# Shaping a minibinder against a moss Bet v I family protein

A tyrosine on a loop is the landmark of this binding site, offering both an aromatic ring for packing and a hydroxyl for hydrogen bonding. It belongs to the target, a Bet v I/Major latex protein domain-containing protein from Bryopsida. The binder is a helical miniprotein of 64 residues.

Target sequence, possibly one domain of the full protein: MPSMEDRRVLDLPLERAWKIGKNSFEILPQLMPEYFESIDLEEGDGGPGSVFVLTMGPAMPGGRGRVVRERVDMRDDDRHKLKHTTIEGGDPRYSSFSSSIKYESGPYRNTTIRTWTAKYTPAPGVWAPPPEDLKGLSEKITETLHNYAAENPDYCAY

Starting binder sequence: MLAKIVKGVDIDPESLTALVKFAAGRAVRRARAATGRNPTGEEFLRLFEEEARELLRDYQESRR

All structures here are modeled, and every binding outcome is predicted from them rather than measured.

At the start, binder helices 2 and 3 meet around that tyrosine, target Y108. Helix 2 also runs along the target strand from R7 to L10 and past the loop residue D11. Each round makes substitutions in the incumbent, the best design so far, and is judged against it.

## Round 1: I11M/D58A

Binder I11, in a loop, grazes target Y108, while D58 in helix 3 rests against target Y108 and R109. The pair ranks lower than the incumbent. No reliable bound pose emerges, so the cause is uncertain, although alanine may be too short to cover the target loop.

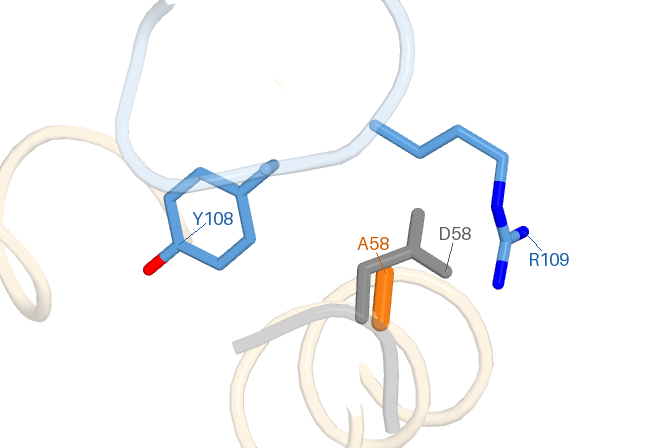
D58A beside target Y108 and R109, with the old side chain gray, the new one orange and target residues blue. Only one of the repeated predictions is pictured each time, with dashes for its possible hydrogen bonds; some don't hold up in repeat predictions, and the text doesn't count them.

## Round 2: S15L/L55F

S15 in binder helix 2 makes a backbone hydrogen bond with target Y108, and L55 in helix 3 leans on the same tyrosine. These substitutions are predicted to impair binding. The binder cannot be placed with confidence. Phenylalanine might crowd the tyrosine, but the two effects are not separated.

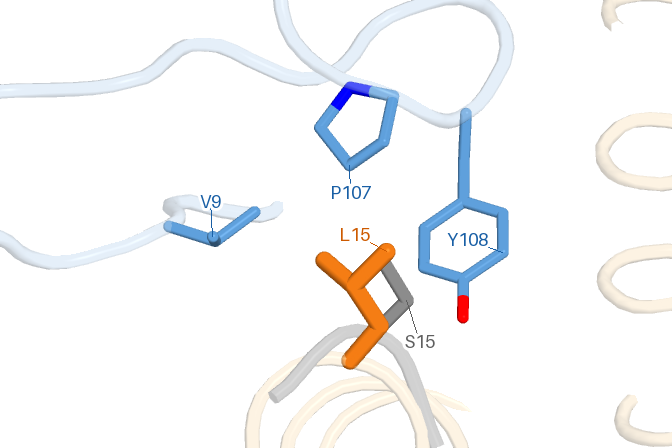
S15L near target V9, P107 and Y108.

## Round 3: E14R/L55A

Binder E14, in helix 2, forms a salt bridge with target R7, and L55 touches target Y108. The variant scores below the incumbent and yields no dependable pose. Repulsion between arginines and lost packing at position 55 are both plausible causes.

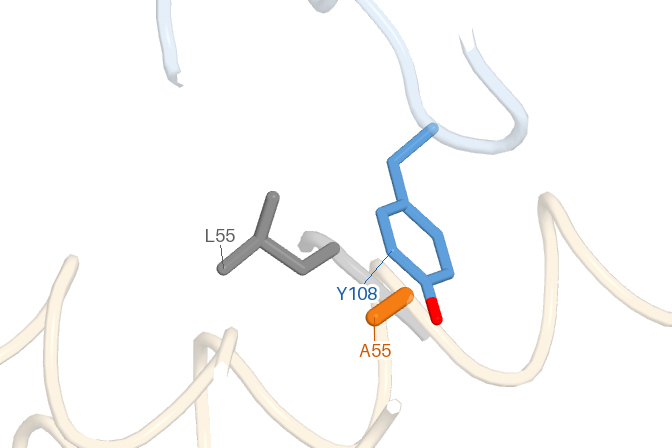
L55A next to target Y108.

## Round 4: F22I/R57K

F22 in binder helix 2 spreads across target V9, L10, D11, Y108 and T111, whereas R57 in helix 3 has no lasting target contact. This design ranks higher and becomes the incumbent.

I22 touches only target D11 and T111, K57 stays free of the target, and binder R29 loses its packing against target A150. The smaller footprint does not explain the gain. A compact side chain may let the helix sit more comfortably, but neither substitution is tested alone.

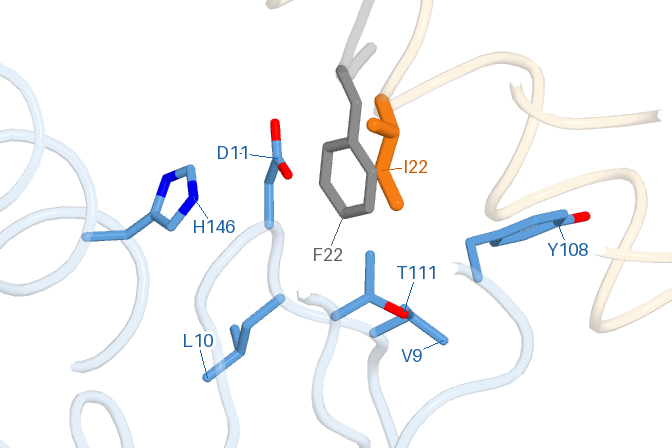
F22I among target V9, L10, D11, Y108, T111 and H146.

## Round 5: S15L/Y59L

Both binder residues meet target Y108, S15 through a backbone hydrogen bond and Y59, in helix 3, through packing. The pair is predicted to be tolerated, with no real gain, and is not kept.

L15 retains the hydrogen bond and adds contact with target P107, L59 still touches the tyrosine, and binder R29 regains target A150. Since leucine fits at position 15 here, L55F becomes the likelier culprit in round 2, though the backgrounds differ.

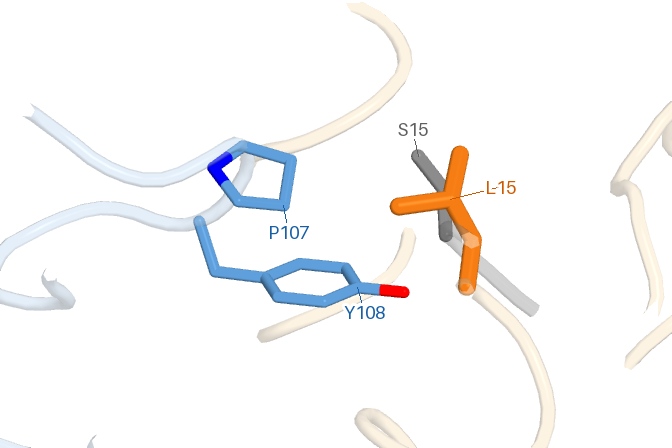
S15L beside target P107 and Y108.

## Round 6: E61Y

E61 lies near the end of binder helix 3, without a steady partner on the target. The variant ranks about level with the incumbent, which stays. Tyrosine finds no steady partner either, which probably explains why the ring adds nothing.

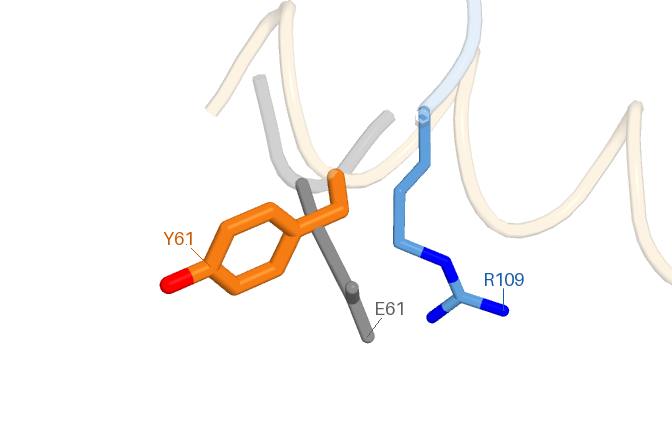
E61Y with target R109.

## Round 7: L19Y

L19, in binder helix 2, lies against target Y108. Replacing it is predicted to be severely damaging. No trustworthy pose remains, but this lone substitution pins the loss on position 19. The space beside the target ring probably cannot take a large, rigid side chain.

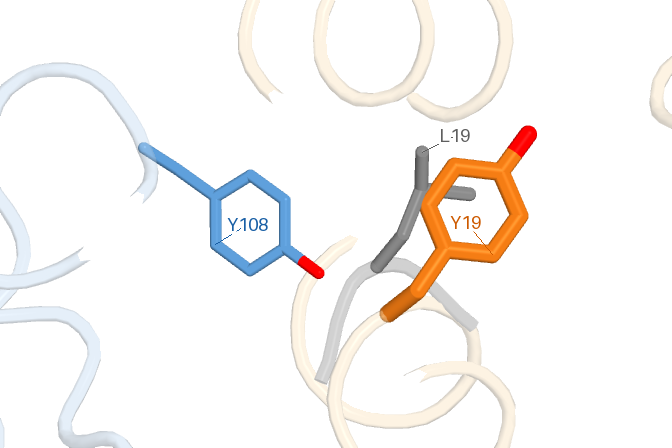
L19Y next to target Y108.

## Round 8: E14D/L19T

Binder E14 pairs with the charge of target R7, and L19 contacts target Y108. The design scores below the incumbent.

Aspartate, one carbon shorter than glutamate, loses the salt bridge. T19 hydrogen bonds to the tyrosine instead of packing against it, and binder I22 now touches it too. The new bond apparently does not repay what the two substitutions give up.

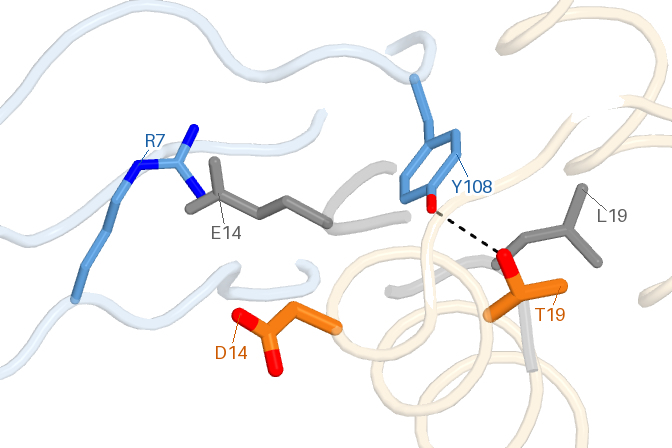
E14D/L19T with target R7 and Y108.

## Round 9: I22N

Binder I22 sits against target D11 and T111. With asparagine in its place, the design ranks far lower.

N22 keeps only the D11 contact. Binder D58 loses its packing against target Y108 and a hydrogen bond to the target R109 backbone, while binder L19, R29 and S62 gain contacts. Asparagine is not much smaller than isoleucine, so the likely lesson is that position 22 needs a nonpolar surface.

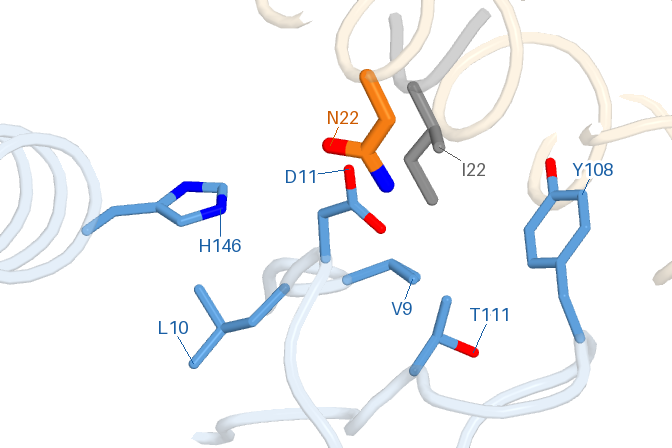
I22N among target V9, L10, D11, Y108, T111 and H146.

## Round 10: L19V/L55K

These binder leucines approach target Y108 from different helices. Changing both is predicted to impair binding greatly, and no convincing complex forms in the model. Valine has less reach and suits a helix less well, while lysine brings charge to a nonpolar contact. Either could be responsible.

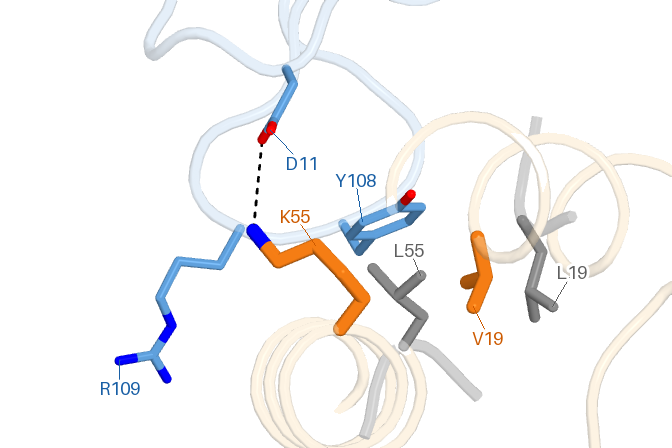
L19V/L55K near target D11, Y108 and R109.

## Round 11: L16Q/L19Q

In binder helix 2, L16 only brushes target Y108, while L19 rests against it. The double glutamine scores far below the incumbent and leaves the pose unresolved. Polar amides may spoil the tyrosine's hydrophobic surroundings or disturb the binder's own packing.

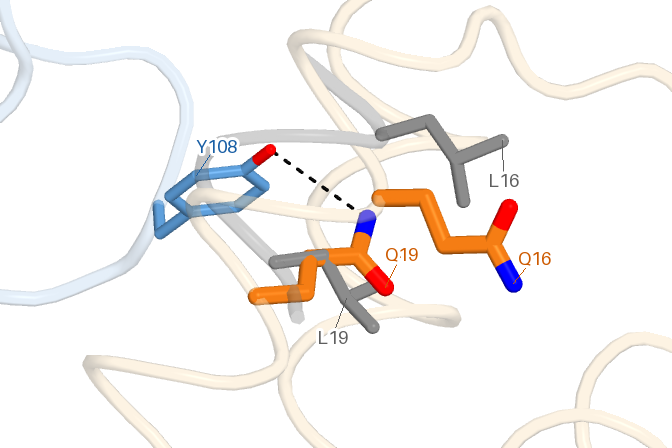
L16Q/L19Q beside target Y108.

## Round 12: R26L/Y59H

R26 in binder helix 2 lies against target D11 and forms a salt bridge with it, and Y59 touches target Y108. The combination is predicted to be damaging.

L26 has no stable target contact, and binder R29 also loses its bridge to D11. H59 stays on the tyrosine and adds a main-chain hydrogen bond with target P107, while binder D12 pairs with target R7. Losing both arginine bridges plausibly outweighs these additions.

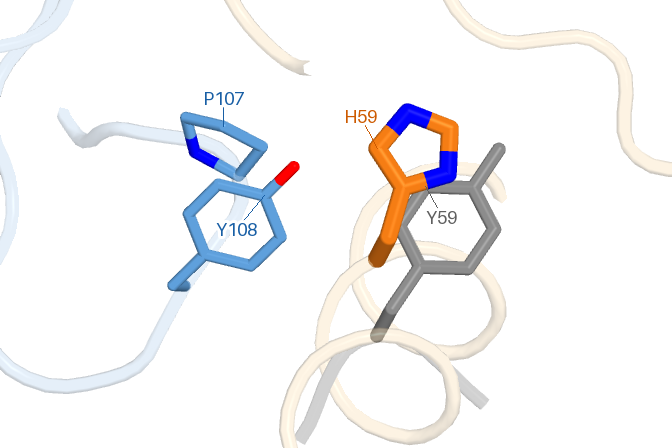
Y59H with target P107 and Y108.

## Round 13: L55S/D58E

Binder L55 contacts target Y108, while D58 touches target Y108 and R109 and hydrogen bonds to the latter's backbone. This variant ranks far lower.

Both new residues still reach the tyrosine, but E58 lets go of R109. Binder S15 and L19 also lose their hold on Y108, although R29 and S62 gain packing contacts. The substitutions seem to unseat the target loop from helix 2.

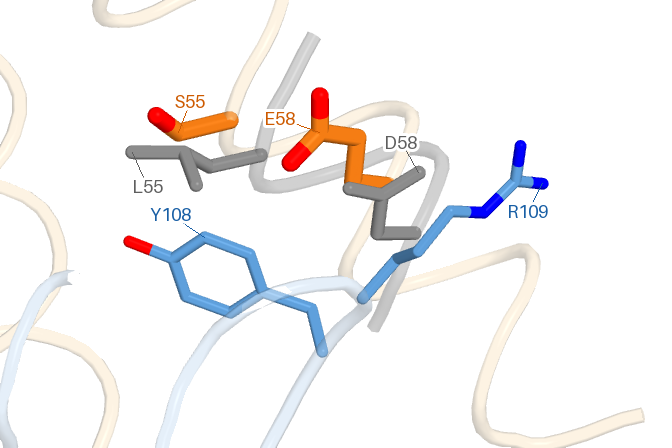
L55S/D58E beside target Y108 and R109.

## Round 14: E14L

Binder E14 holds its salt bridge with target R7. Leucine here is predicted to improve binding, and the design becomes the incumbent.

L14 lies against target R7 and V9, and binder S15 gains contact with target P107. Arginine has a hydrocarbon stem beneath its charged tip, and with the nearby valine it offers a nonpolar patch. Covering that patch is apparently worth more than the charge pair.

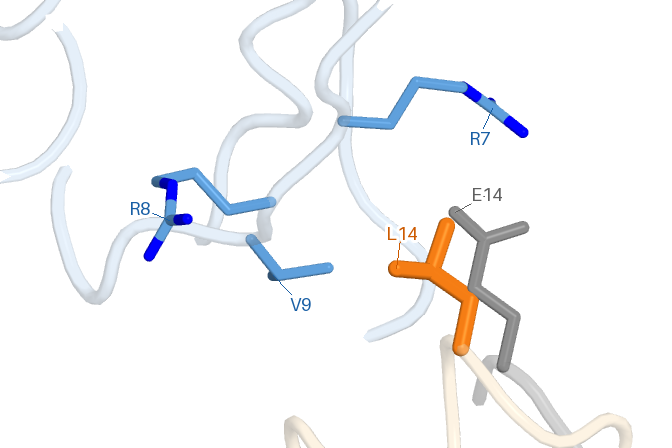
E14L with target R7, R8 and V9.

## Round 15: L16I/L19P

Binder L16 skims target Y108, and L19 packs against it. The pair scores far below the incumbent.

I16 makes no steady contact. P19 still touches the tyrosine, but binder S15 loses its contacts with the target loop, even as I22 and R26 gain some. Proline lacks the amide hydrogen that helical hydrogen bonding requires, so it probably distorts helix 2.

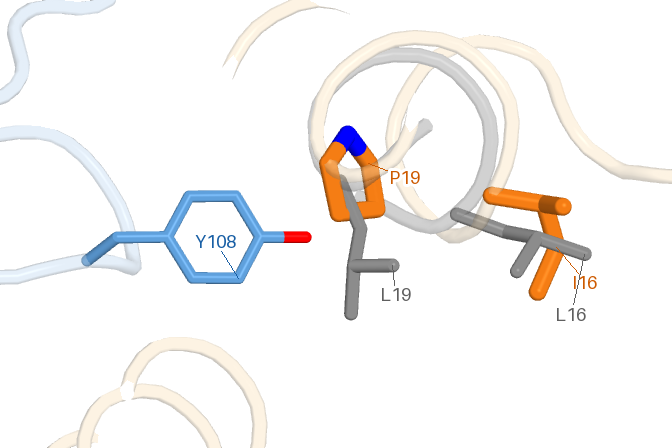
L16I/L19P near target Y108.

## Round 16: L14F/L19M

Binder L14 covers target R7 and V9, and L19 meets target Y108. These substitutions are predicted to be tolerated, ranking about the same, so the incumbent stands.

F14 extends its contacts to target R8 and I113, and M19 keeps the tyrosine. Flexible, nonpolar methionine seems a fair substitute for leucine, although opposing effects at the two positions could cancel.

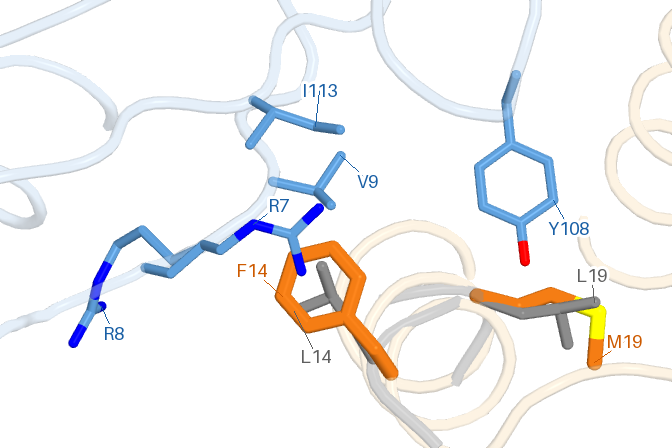
L14F/L19M among target R7, R8, V9, Y108 and I113.

## Round 17: F48W/D58F

F48 in binder helix 3 has no persistent target contact. Binder D58 touches target Y108 and R109, holding the arginine by a salt bridge and a hydrogen bond to its backbone. The pair is predicted to be advantageous and is carried forward.

F58 lies across target P107, Y108 and R109, while W48 stays off the target. Binder R26 now hydrogen bonds to the R109 backbone, and binder E61 loses a salt bridge to that arginine. Broader nonpolar coverage of the loop is the likely benefit, but W48 may contribute through the binder's fold.

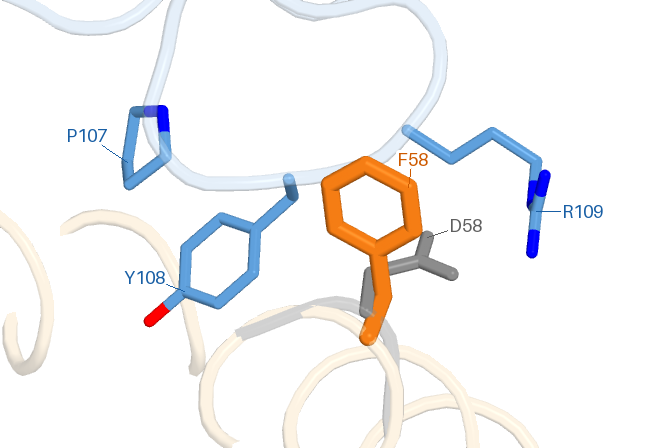
D58F beside target P107, Y108 and R109.

## Round 18: R29N/F58W

R29 in binder helix 2 forms a salt bridge with target D11, and F58 spans target P107 to R109. The variant ranks lower and is set aside.

N29 loses the bridge, W58 misses P107, and binder R26 loses its bond to the target R109 backbone. The missing charge, a poorer fit of the larger ring, or both could account for the drop.

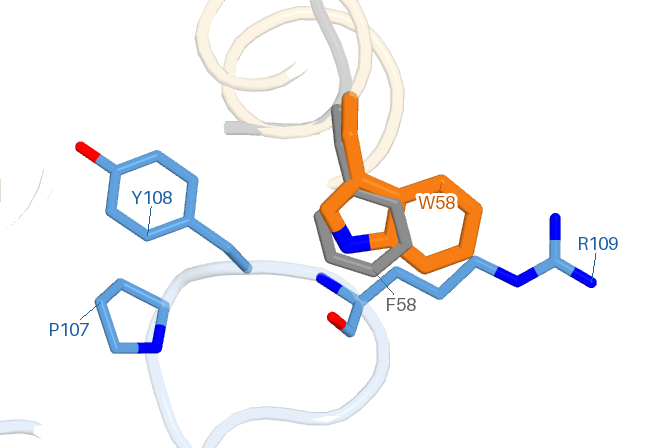
F58W with target P107, Y108 and R109.

## The final design: E14L/F22I/F48W/R57K/D58F

The best design comes from round 17 and includes the substitutions of rounds 4 and 14. It ranks far higher than the start, and its interface is predicted with confidence.

Final binder sequence: MLAKIVKGVDIDPLSLTALVKIAAGRAVRRARAATGRNPTGEEFLRLWEEEARELLKFYQESRR

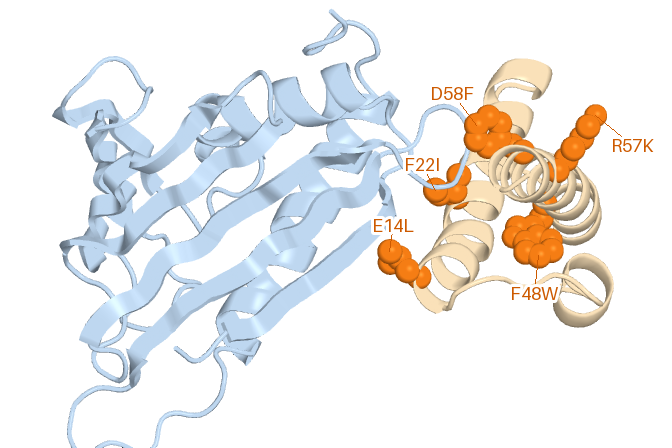
The final complex, with the target pale blue, the binder pale orange and side chains that differ from the start as orange spheres.

## What this target wants from a binder

The predictions favor a largely nonpolar cradle for target Y108 and its loop, built from binder L19, L55, F58 and Y59, with a backbone hydrogen bond from S15. Position 19 appears especially selective: leucine or perhaps methionine fits, while designs with tyrosine, threonine, valine, glutamine or proline rank lower. Every replacement of L55 also ranks lower, though always alongside another substitution. Phenylalanine is the best-supported choice at 58, and positions 15 and 59 together tolerate leucine.

Along the target strand, the models prefer a hydrophobic residue at binder position 14 over target R7 and V9, with binder A18 also against V9. Position 22 favors a nonpolar side chain such as isoleucine and fares badly with asparagine. Charge appears most useful opposite target D11, where binder R26 and R29 are best kept as arginines. Added contacts alone do not raise the ranking, and the predictions argue against any substitution that loosens the cradle around the tyrosine.